# Side-chain swaps in a minibinder against a Cellulomonas discoidin domain-containing protein

The target was a discoidin domain-containing protein from Cellulomonas, and the sequence used may represent just one domain of it. The binding site ran along an exposed β-strand and extended onto neighbouring loops and a short helix near the N-terminus.

Target sequence: MGRLVDGDPATSWYTHTYNRPDYAGFKDAVGLAITLQAPATVTAITLDVNGSGGAVEVRSTDAANPTAGDVLASGALAPQTVLTLSQPTETQSIVLWFPSLAQTPDGQNRIEISNLSVS

Starting binder, 77 residues: QNYPIRFLQMFDKDGNEVWSLAKNGYSAMIERDDDGTFTLYLYDKDGEFVRKYPNIKSLEAAERIFDAFVEYAEANQ

Predicted structure:
Amino acid sequence: MGRLVDGDPATSWYTHTYNRPDYAGFKDAVGLAITLQAPATVTAITLDVNGSGGAVEVRSTDAANPTAGDVLASGALAPQTVLTLSQPTETQSIVLWFPSLAQTPDGQNRIEISNLSVS
Amino acid sequence: QNYPIRFLQMFDKDGNEVWSLAKNGYSAMIERDDDGTFTLYLYDKDGEFVRKYPNIKSLEAAERIFDAFVEYAEANQ
């Protein structure tokens, strides 16, 4: 069982498992809000993913406004996913928005992140 | 080079905190509501919505309800 951890920046990961990559019709997407210790000039987000596929979008925003502002990076997930922002961005709050799920190597529809870093 | 992260929060399109559970092909989603309680959504092996359980006082309680649901569903297959 994967458990999502809120408020601990360690190597936590979270898992959603759905029968279909479209969140089984109950959600449009899921987001992951990242709050840094302090404002920083962010250039990239790096994810280690158990699986591949789906979609991710990066924005300088927060959980209260998850799709506000420009998409600063986007792509499909890969076992190592590097999301390079279109320009260096001064922010303390980043949202990763996942409009569709990846698949694990055994074919489950979920996003499983074993490591996340901001640089 | 890596900036320290204070915390991570998973959420749906409406800003609600969410958690996912899976066991034996069954699944659940948990949302934290505005009043600080949780709502548990249960799904069968086909991914179809079965039931929601509102006003749960803790994540641990929601997890126990999910485990009981899976046990009951397995026993009545």
């Amino acid at each position: 069982m994967g458990r999502l951890v809120d408020g601990d920046p360690a190597t936590s990961w979270y898992t959603h498992t759905y029968n279909r990559p479209d969140y089984a019709g109950f959600k449009d997407a899921v987001g992951l809000a990242i709050t840094l210790q302090a404002p920083a000039t962010v250039t990239a987000i790096t994810l280690d993913v158990n699986g591949s596929g789906g979609a991710v979008e990066v924005r300088s925003t927060d959980a209260a406004n998850p799709t506000a502002g420009d998409v600063l990076a986007s792509g499909a997930l890969a076992p190592q996913t590097v999301l390079t922002l279109s320009q260096p961005t001064e922010t303390q709050s980043i949202v990763l928005w996942f409009p569709s799920l990846a698949q694990t190597p055994d074919g489950q529809n979920r996003i499983e992140i074993s490591n996340l870093s901001v640089s | 080079q890596n900036y320290p992260i204070r915390f991570l929060q998973m959420f749906d399109k409406d800003g609600n905190e969410v958690w996912s559970l899976a066991k034996n092909g069954y699944s659940a989603m948990i949302e934290r509501d505005d009043d600080g309680t949780f709502t548990l959504y249960l799904y069968d092996k086909d991914g179809e919505f079965v039931r929601k359980y509102p006003n749960i006082k803790s994540l641990e309680a929601a997890e126990r309800i999910f485990d009981a649901f899976v046990e009951y569903a397995e026993a009545n297959q």

In the starting design, the binder's first strand paired through backbone hydrogen bonds with the target's Gly31, Ala33 and Thr35. At one end, binder Tyr3 lay against the target's C-terminal strand. At the other, binder Asp12 and Lys13 met the target loop containing Lys27 and Asp28.

Nothing was measured at the bench: all structures and all changes in binding were computed. Each trial made one or two swaps in the template, meaning the best design up to that point, and was compared with it.

## Trial 1: Q1R and S27Y

Swapping in Q1R and S27Y left computed binding about level, and the template was unchanged. Binder Arg1, like the glutamine before it, only grazed target Val118 and Ser119. Position 27, in the binder's third strand, had no persistent target contact as serine or tyrosine.

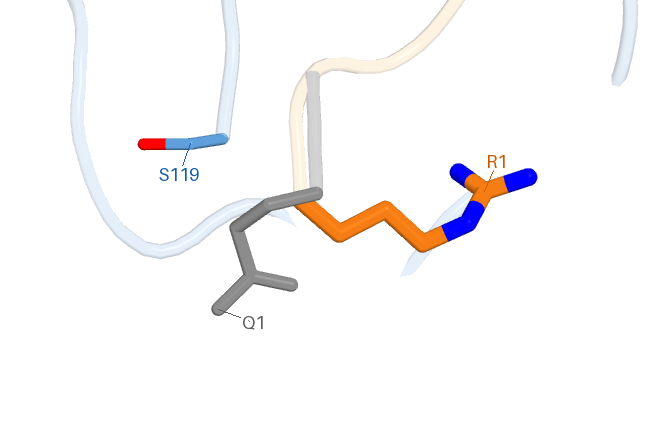
Q1R beside target Ser119, with the old side chain in gray, the new one in orange and target residues in blue. Throughout, dashed lines are the polar contacts of just the one model drawn; the discussion ignores those that don't recur across predictions.

## Trial 2: Q1N

The Q1N variant ranked about the same as the template and was not adopted. The shorter amide still just brushed target Val118 and Ser119, suggesting that the binder's first residue contributed little. Elsewhere, binder Phe7 lost its packing on target Thr35 at no evident cost.

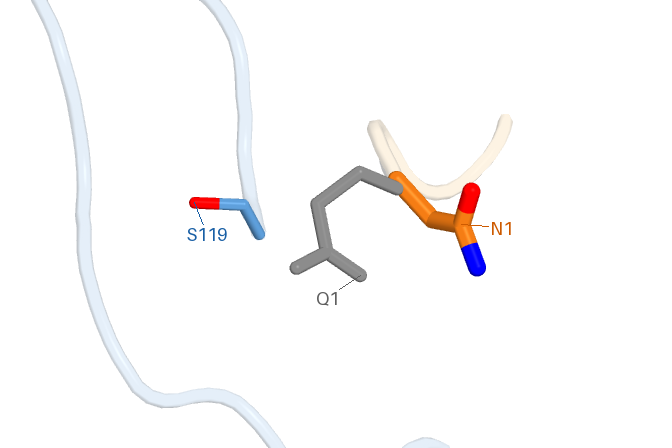
Q1N near target Ser119.

## Trial 3: R6F and Y43W

With R6F and Y43W, the binder was predicted to bind better, and this design became the template. In the first strand, Phe6 reproduced the arginine's backbone bond to target Thr35 and its packing on Thr35 and Gln37. In the fourth, Trp43 reached target His16 and Phe26, whereas tyrosine had made no lasting contact.

Binder Ser20 also gained packing on target Tyr14 and a hydrogen bond to the His16 backbone, and the backbone of binder Gly47 bonded to target Asn19. The larger indole plausibly engaged this aromatic-rich loop, although the trial did not separate the swaps.

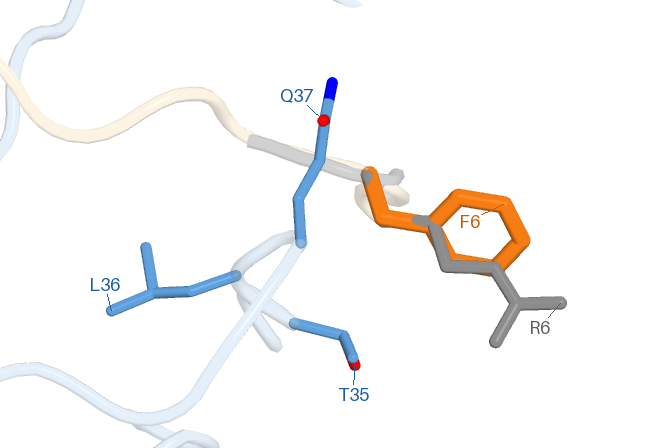
R6F with target Thr35, Leu36 and Gln37.

## Trial 4: E63D

E63D made the modelled interaction stronger and was carried forward. Glu63, in the binder's helix, had packed on target Met1, while Asp63 formed a salt bridge with target Arg3. Since both residues are acidic, the gain probably came from geometry, with the shorter side chain placing its carboxylate better for the arginine.

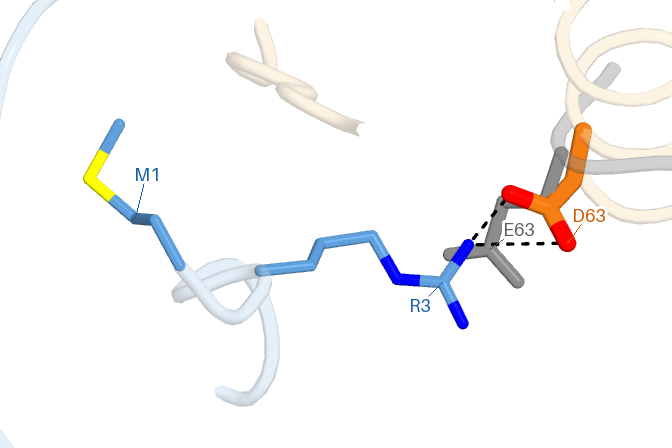
E63D with target Met1 and Arg3.

## Trial 5: Q9M and M29F

The combination of Q9M and M29F underperformed in silico and was dropped. Binder Met9 kept the first strand's backbone bond to target Ala33 and added packing on it. Phe29, in the binder's third strand, kept the methionine's contact with target Lys27 and added His16. These extra contacts did not explain the decline, and neither swap could be singled out.

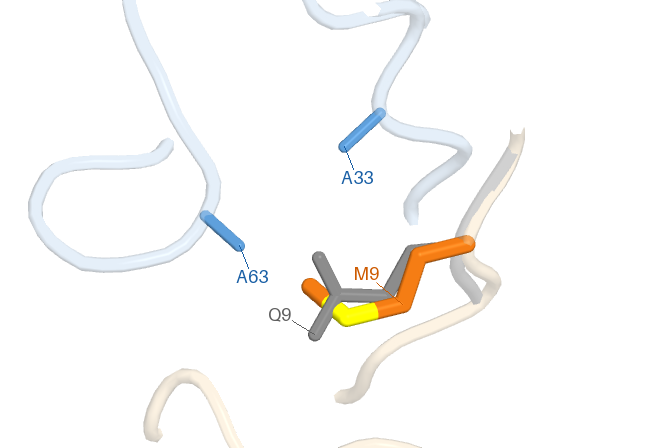
Q9M with target Ala33 and Ala63.

## Trial 6: Q9L and Y41R

Computed binding went down sharply with Q9L and Y41R, so the template stayed. Binder Leu9 retained the backbone bond to target Ala33, and Arg41, in the fourth strand, packed on target Phe26 as tyrosine had.

The differences lay elsewhere. Binder Met10 lost target Thr15, and binder Ser20 lost both its packing and its hydrogen bond at target His16, while binder Trp19 picked up target Asp6. One or both swaps may have loosened the fit against the His16 loop.

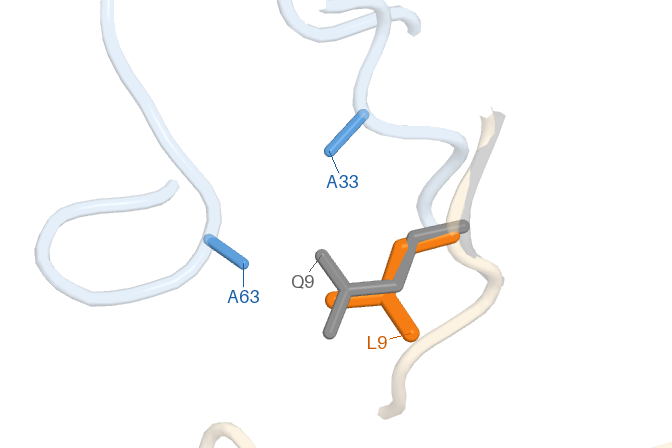
Q9L with target Ala33 and Ala63.

## Trial 7: D12K

The D12K variant ranked far worse and was discarded. Asp12, in the loop after the binder's first strand, had packed on target Lys27 and formed a salt bridge with it. With lysine there, the binder could not be placed reliably on the target. The likely cause was loss of the ion pair, perhaps compounded by repulsion between the lysines.

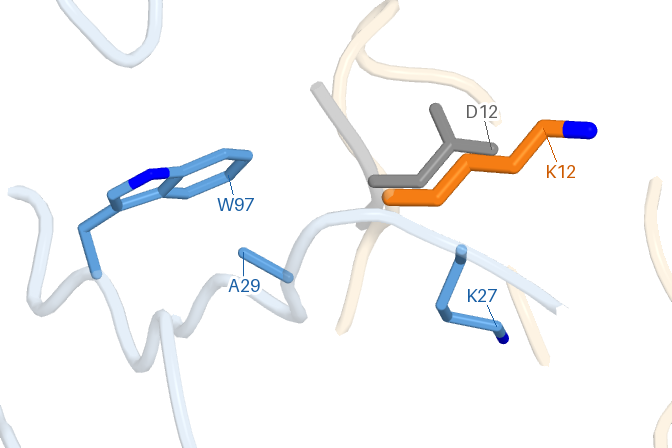
D12K with target Lys27, Ala29 and Trp97.

## Trial 8: F7Y

F7Y made no appreciable difference to predicted binding and was not kept. Binder Tyr7 preserved the backbone bond to target Thr35 but lacked the phenylalanine's packing on it. That packing therefore seemed dispensable, as it had in trial 2.

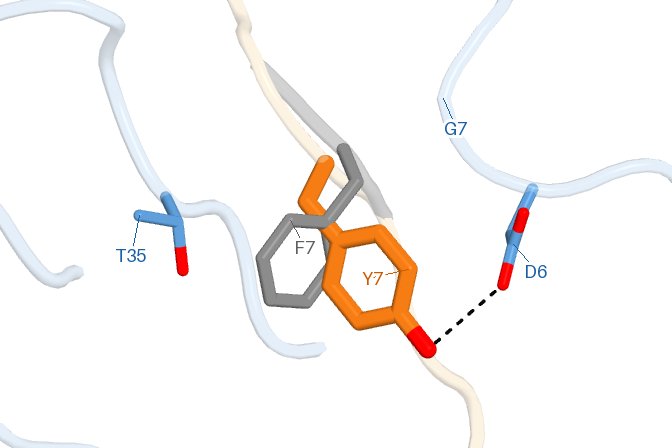
F7Y with target Asp6, Gly7 and Thr35.

## Trial 9: F6N

After F6N, the modelled interaction was about as strong as before, and the template kept Phe6. The small, polar asparagine made the same backbone bond to target Thr35 and packed on Thr35 and Gln37. An aromatic ring was apparently unnecessary here, which pointed indirectly to Trp43 as the source of the gain in trial 3.

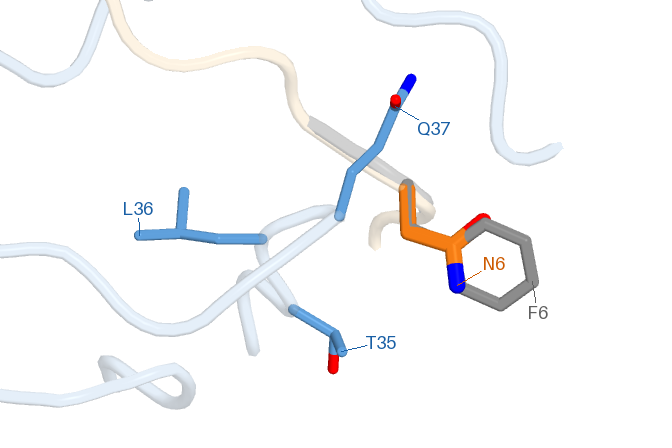
F6N with target Thr35, Leu36 and Gln37.

## Trial 10: K13Q

Computed binding went up with K13Q, giving a new template. In the previous template, binder Lys13 had packed on target Ala29 and Trp97. Gln13 kept Trp97, packed on Lys27 and Asp28, and hydrogen-bonded to the Asp28 backbone. The neutral amide seemed to suit this loop, offering a hydrogen bond without bringing a charge close to either Lys27 or Asp28.

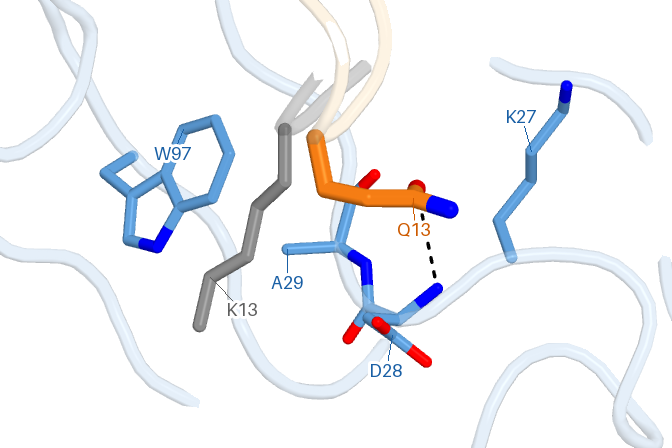
K13Q with target Lys27, Asp28, Ala29 and Trp97.

## Trial 11: F11I and S20T

Together, F11I and S20T outperformed the template in silico, and both were carried forward. Ile11, late in the binder's first strand, kept the backbone bond to target Gly31 and the packing on Gly31, Ala63, Pro66 and Trp97. It gave up the phenylalanine's contacts with Leu32, Ala33 and Val95. Thr20, in the second strand, added target Thr15 to the serine's contacts with Tyr14 and His16.

Elsewhere, binder Tyr3 lost target Val42 and binder Gln13 lost target Lys27. Both new residues are β-branched and favor strands, which may have helped, but their contributions were not separated.

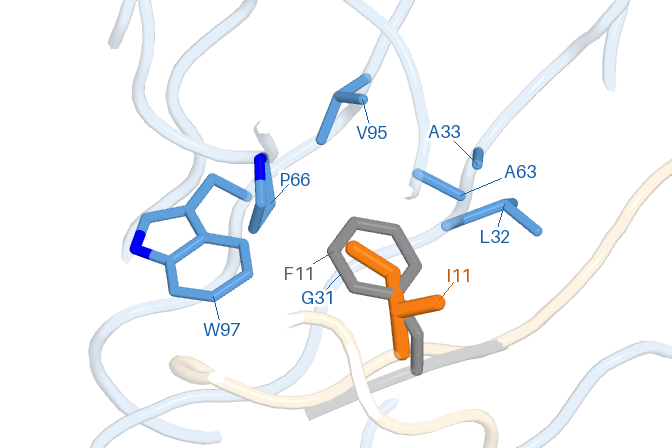
F11I with target Gly31, Leu32, Ala33, Ala63, Pro66, Val95 and Trp97.

## Trial 12: L8I and G47Y

A design carrying L8I and G47Y ranked level with the template, which was retained. Binder Ile8 packed on target Pro9, Leu32 and Ile34 just as leucine had, so this hydrophobic patch appeared to accept either isomer. Tyr47, in a binder loop, kept the backbone bond to target Asn19 and added contacts with Thr17 and Gln108, for no net predicted benefit.

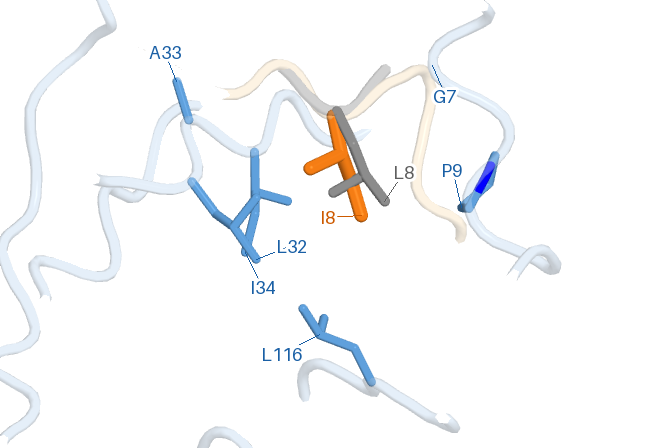
L8I with target Gly7, Pro9, Leu32, Ala33, Ile34 and Leu116.

## Trial 13: F7E

Predicted binding held steady with F7E, and the swap was not taken up. Binder Glu7 maintained the backbone bond to target Thr35, suggesting again that this position worked through its main chain.

Nearby contacts shifted. Binder Tyr3 lost target Leu36, and binder Pro4 lost its backbone bond and packing at target Gln37. Meanwhile, binder Ile5 gained Gln37 and binder Phe6 gained target Ile34 and Leu36.

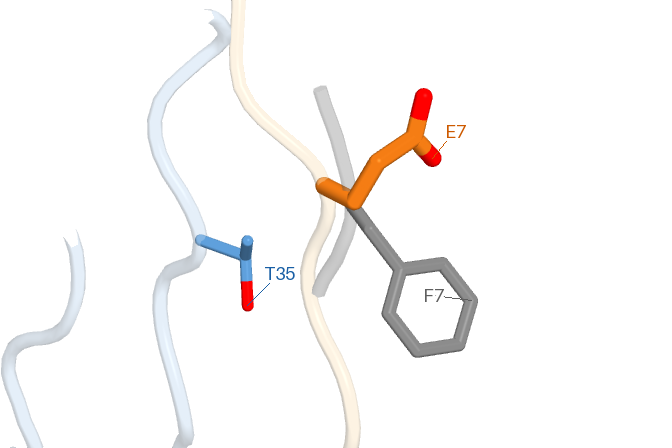
F7E beside target Thr35.

## Trial 14: I11L

The I11L variant was predicted to bind far worse, so Ile11 stayed. Leucine kept its contacts with target Gly31 and Ala63 and gained Ala33, but lost Pro66 and Trp97, which both isoleucine and phenylalanine had reached. Binder Trp19 and Leu21 also came off target Leu4, and binder Leu8 traded target Pro9 for Leu4.

Hydrophobicity alone was evidently not enough. Leucine branches one carbon farther out than isoleucine, and that shape probably fitted the pocket poorly and shifted the binder.

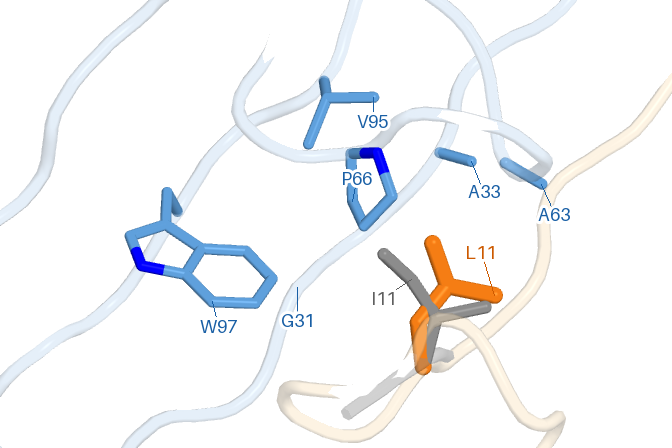
I11L with target Gly31, Ala33, Ala63, Pro66, Val95 and Trp97.

## Trial 15: Q9P and Q13E

The modelled interaction got weaker with Q9P and Q13E, and the pair was set aside. Binder Pro9 still had a backbone bond to target Ala33, but packed on Ala33 in place of Ala63. Binder Glu13 kept the glutamine's contacts and added target Lys27, while bringing a negative charge close to Asp28. Binder Tyr3 regained target Val42, and binder Trp19 lost target Leu4.

Either swap could have been responsible, since proline lacks the backbone NH used in strand pairing and neighbouring carboxylates repel.

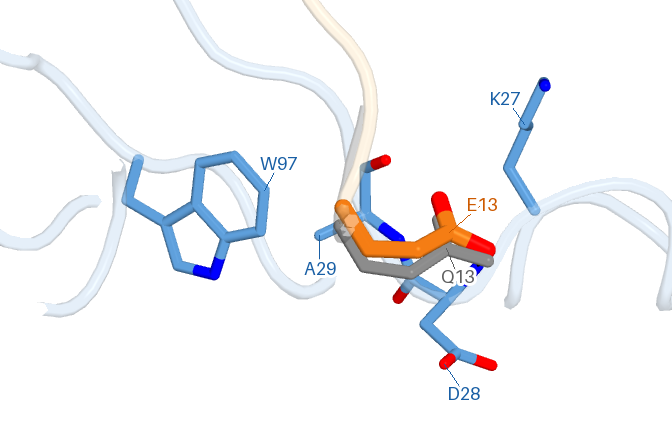
Q13E with target Lys27, Asp28, Ala29 and Trp97.

## Trial 16: D12Q

D12Q underperformed badly in silico and was rejected. The neutral glutamine could not reproduce binder Asp12's salt bridge with target Lys27, and no dependable binding orientation emerged. Repulsion alone was therefore unlikely to explain trial 7. The aspartate itself seemed necessary, most plausibly for its charge.

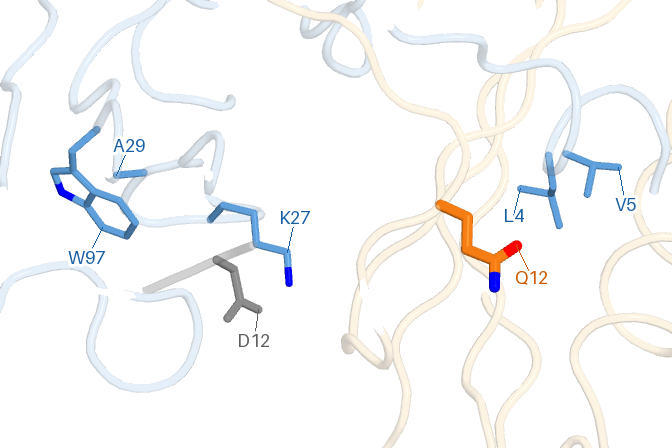
D12Q, with the variant laid onto the earlier design's pose, shown with target Leu4, Val5, Lys27, Ala29 and Trp97.

## Trial 17: E31R and L59F

Introducing E31R and L59F sent computed binding steeply down, and neither was kept. Glu31, in the binder's third strand, had also formed a salt bridge with target Lys27. Leu59, in the binder's helix, had packed on target Met1 and Leu4. Neither replacement held a consistent target contact.

Binder Ile11 also lost target Trp97, and binder Trp19 and Leu21 lost target Leu4. Charge reversal near Lys27 and extra bulk near Leu4 were both credible causes, but were not tested apart.

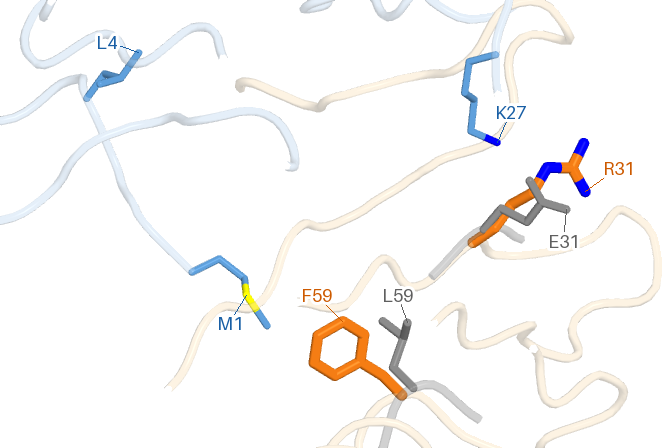
E31R and L59F with target Met1, Leu4 and Lys27.

## Trial 18: N2T and Y3T

With N2T and Y3T, the design ranked much the same, leaving the template in place. Binder position 2 made only glancing contact with target Ser117, Val118 and Ser119 in either form. Binder Thr3 kept the backbone bond to Val118 and the packing on target Leu36, Ala40 and Val118. It lost the tyrosine's packing on Thr41 and Ser119 and its hydrogen bond to the Thr41 backbone, so the large ring seemed to matter less than its contacts implied.

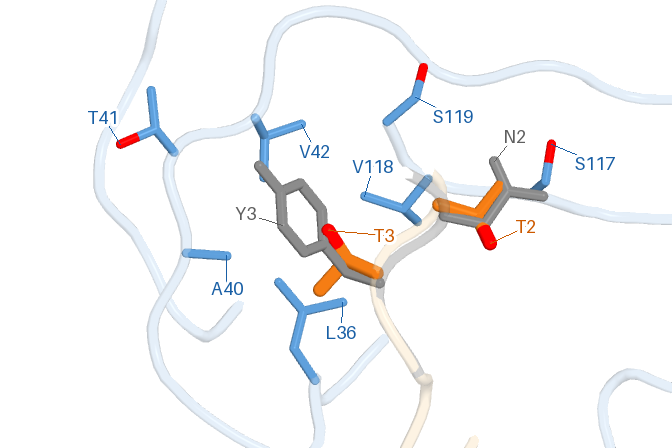
N2T and Y3T with target Leu36, Ala40, Thr41, Val42, Ser117, Val118 and Ser119.

## The final design

The best design overall came from trial 11 and carried R6F, F11I, K13Q, S20T, Y43W and E63D. It was predicted to bind far better than the starting design, and its interface was modelled with confidence.

Final sequence: QNYPIFFLQMIDQDGNEVWTLAKNGYSAMIERDDDGTFTLYLWDKDGEFVRKYPNIKSLEAADRIFDAFVEYAEANQ

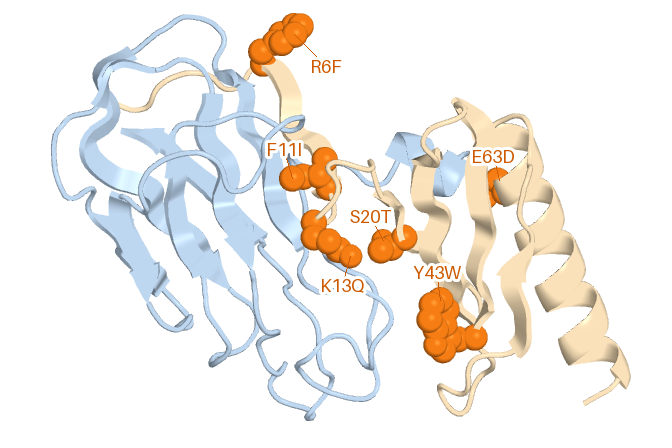
The final complex, with the target in pale blue, the binder in pale orange and side chains that differ from the start as orange spheres.

## What this target wants from a binder

The predictions favored a binder strand paired along target Gly31, Ala33 and Thr35, with a few well-matched side chains around it. The clearest preferences were at the end of that strand. Binder position 11 favored isoleucine reaching target Pro66 and Trp97, position 12 needed aspartate against target Lys27, and position 13 favored glutamine bonding to the target Asp28 backbone.

Beyond the strand, the best-ranked design placed Thr20 and Trp43 against the target's His16 loop, with Trp43 also on target Phe26, though neither swap was tested alone. Binder Glu31 paired with target Lys27, and binder Trp19, Leu21 and Leu59 covered target Leu4. At binder position 63, aspartate was favored over glutamate and paired with target Arg3. Position 8 accepted leucine or isoleucine, and positions 1, 2, 3, 6, 7, 27 and 47 tolerated the swaps tried.

The models argued most directly against leucine at position 11 and against lysine or glutamine at position 12. Replacements of Gln9, along with Q13E, M29F, Y41R, E31R and L59F, appeared only in pairs that ranked worse, so they warranted caution without individual blame. Overall, the predictions favored matching charge and shape at these few sites over simply adding contacts.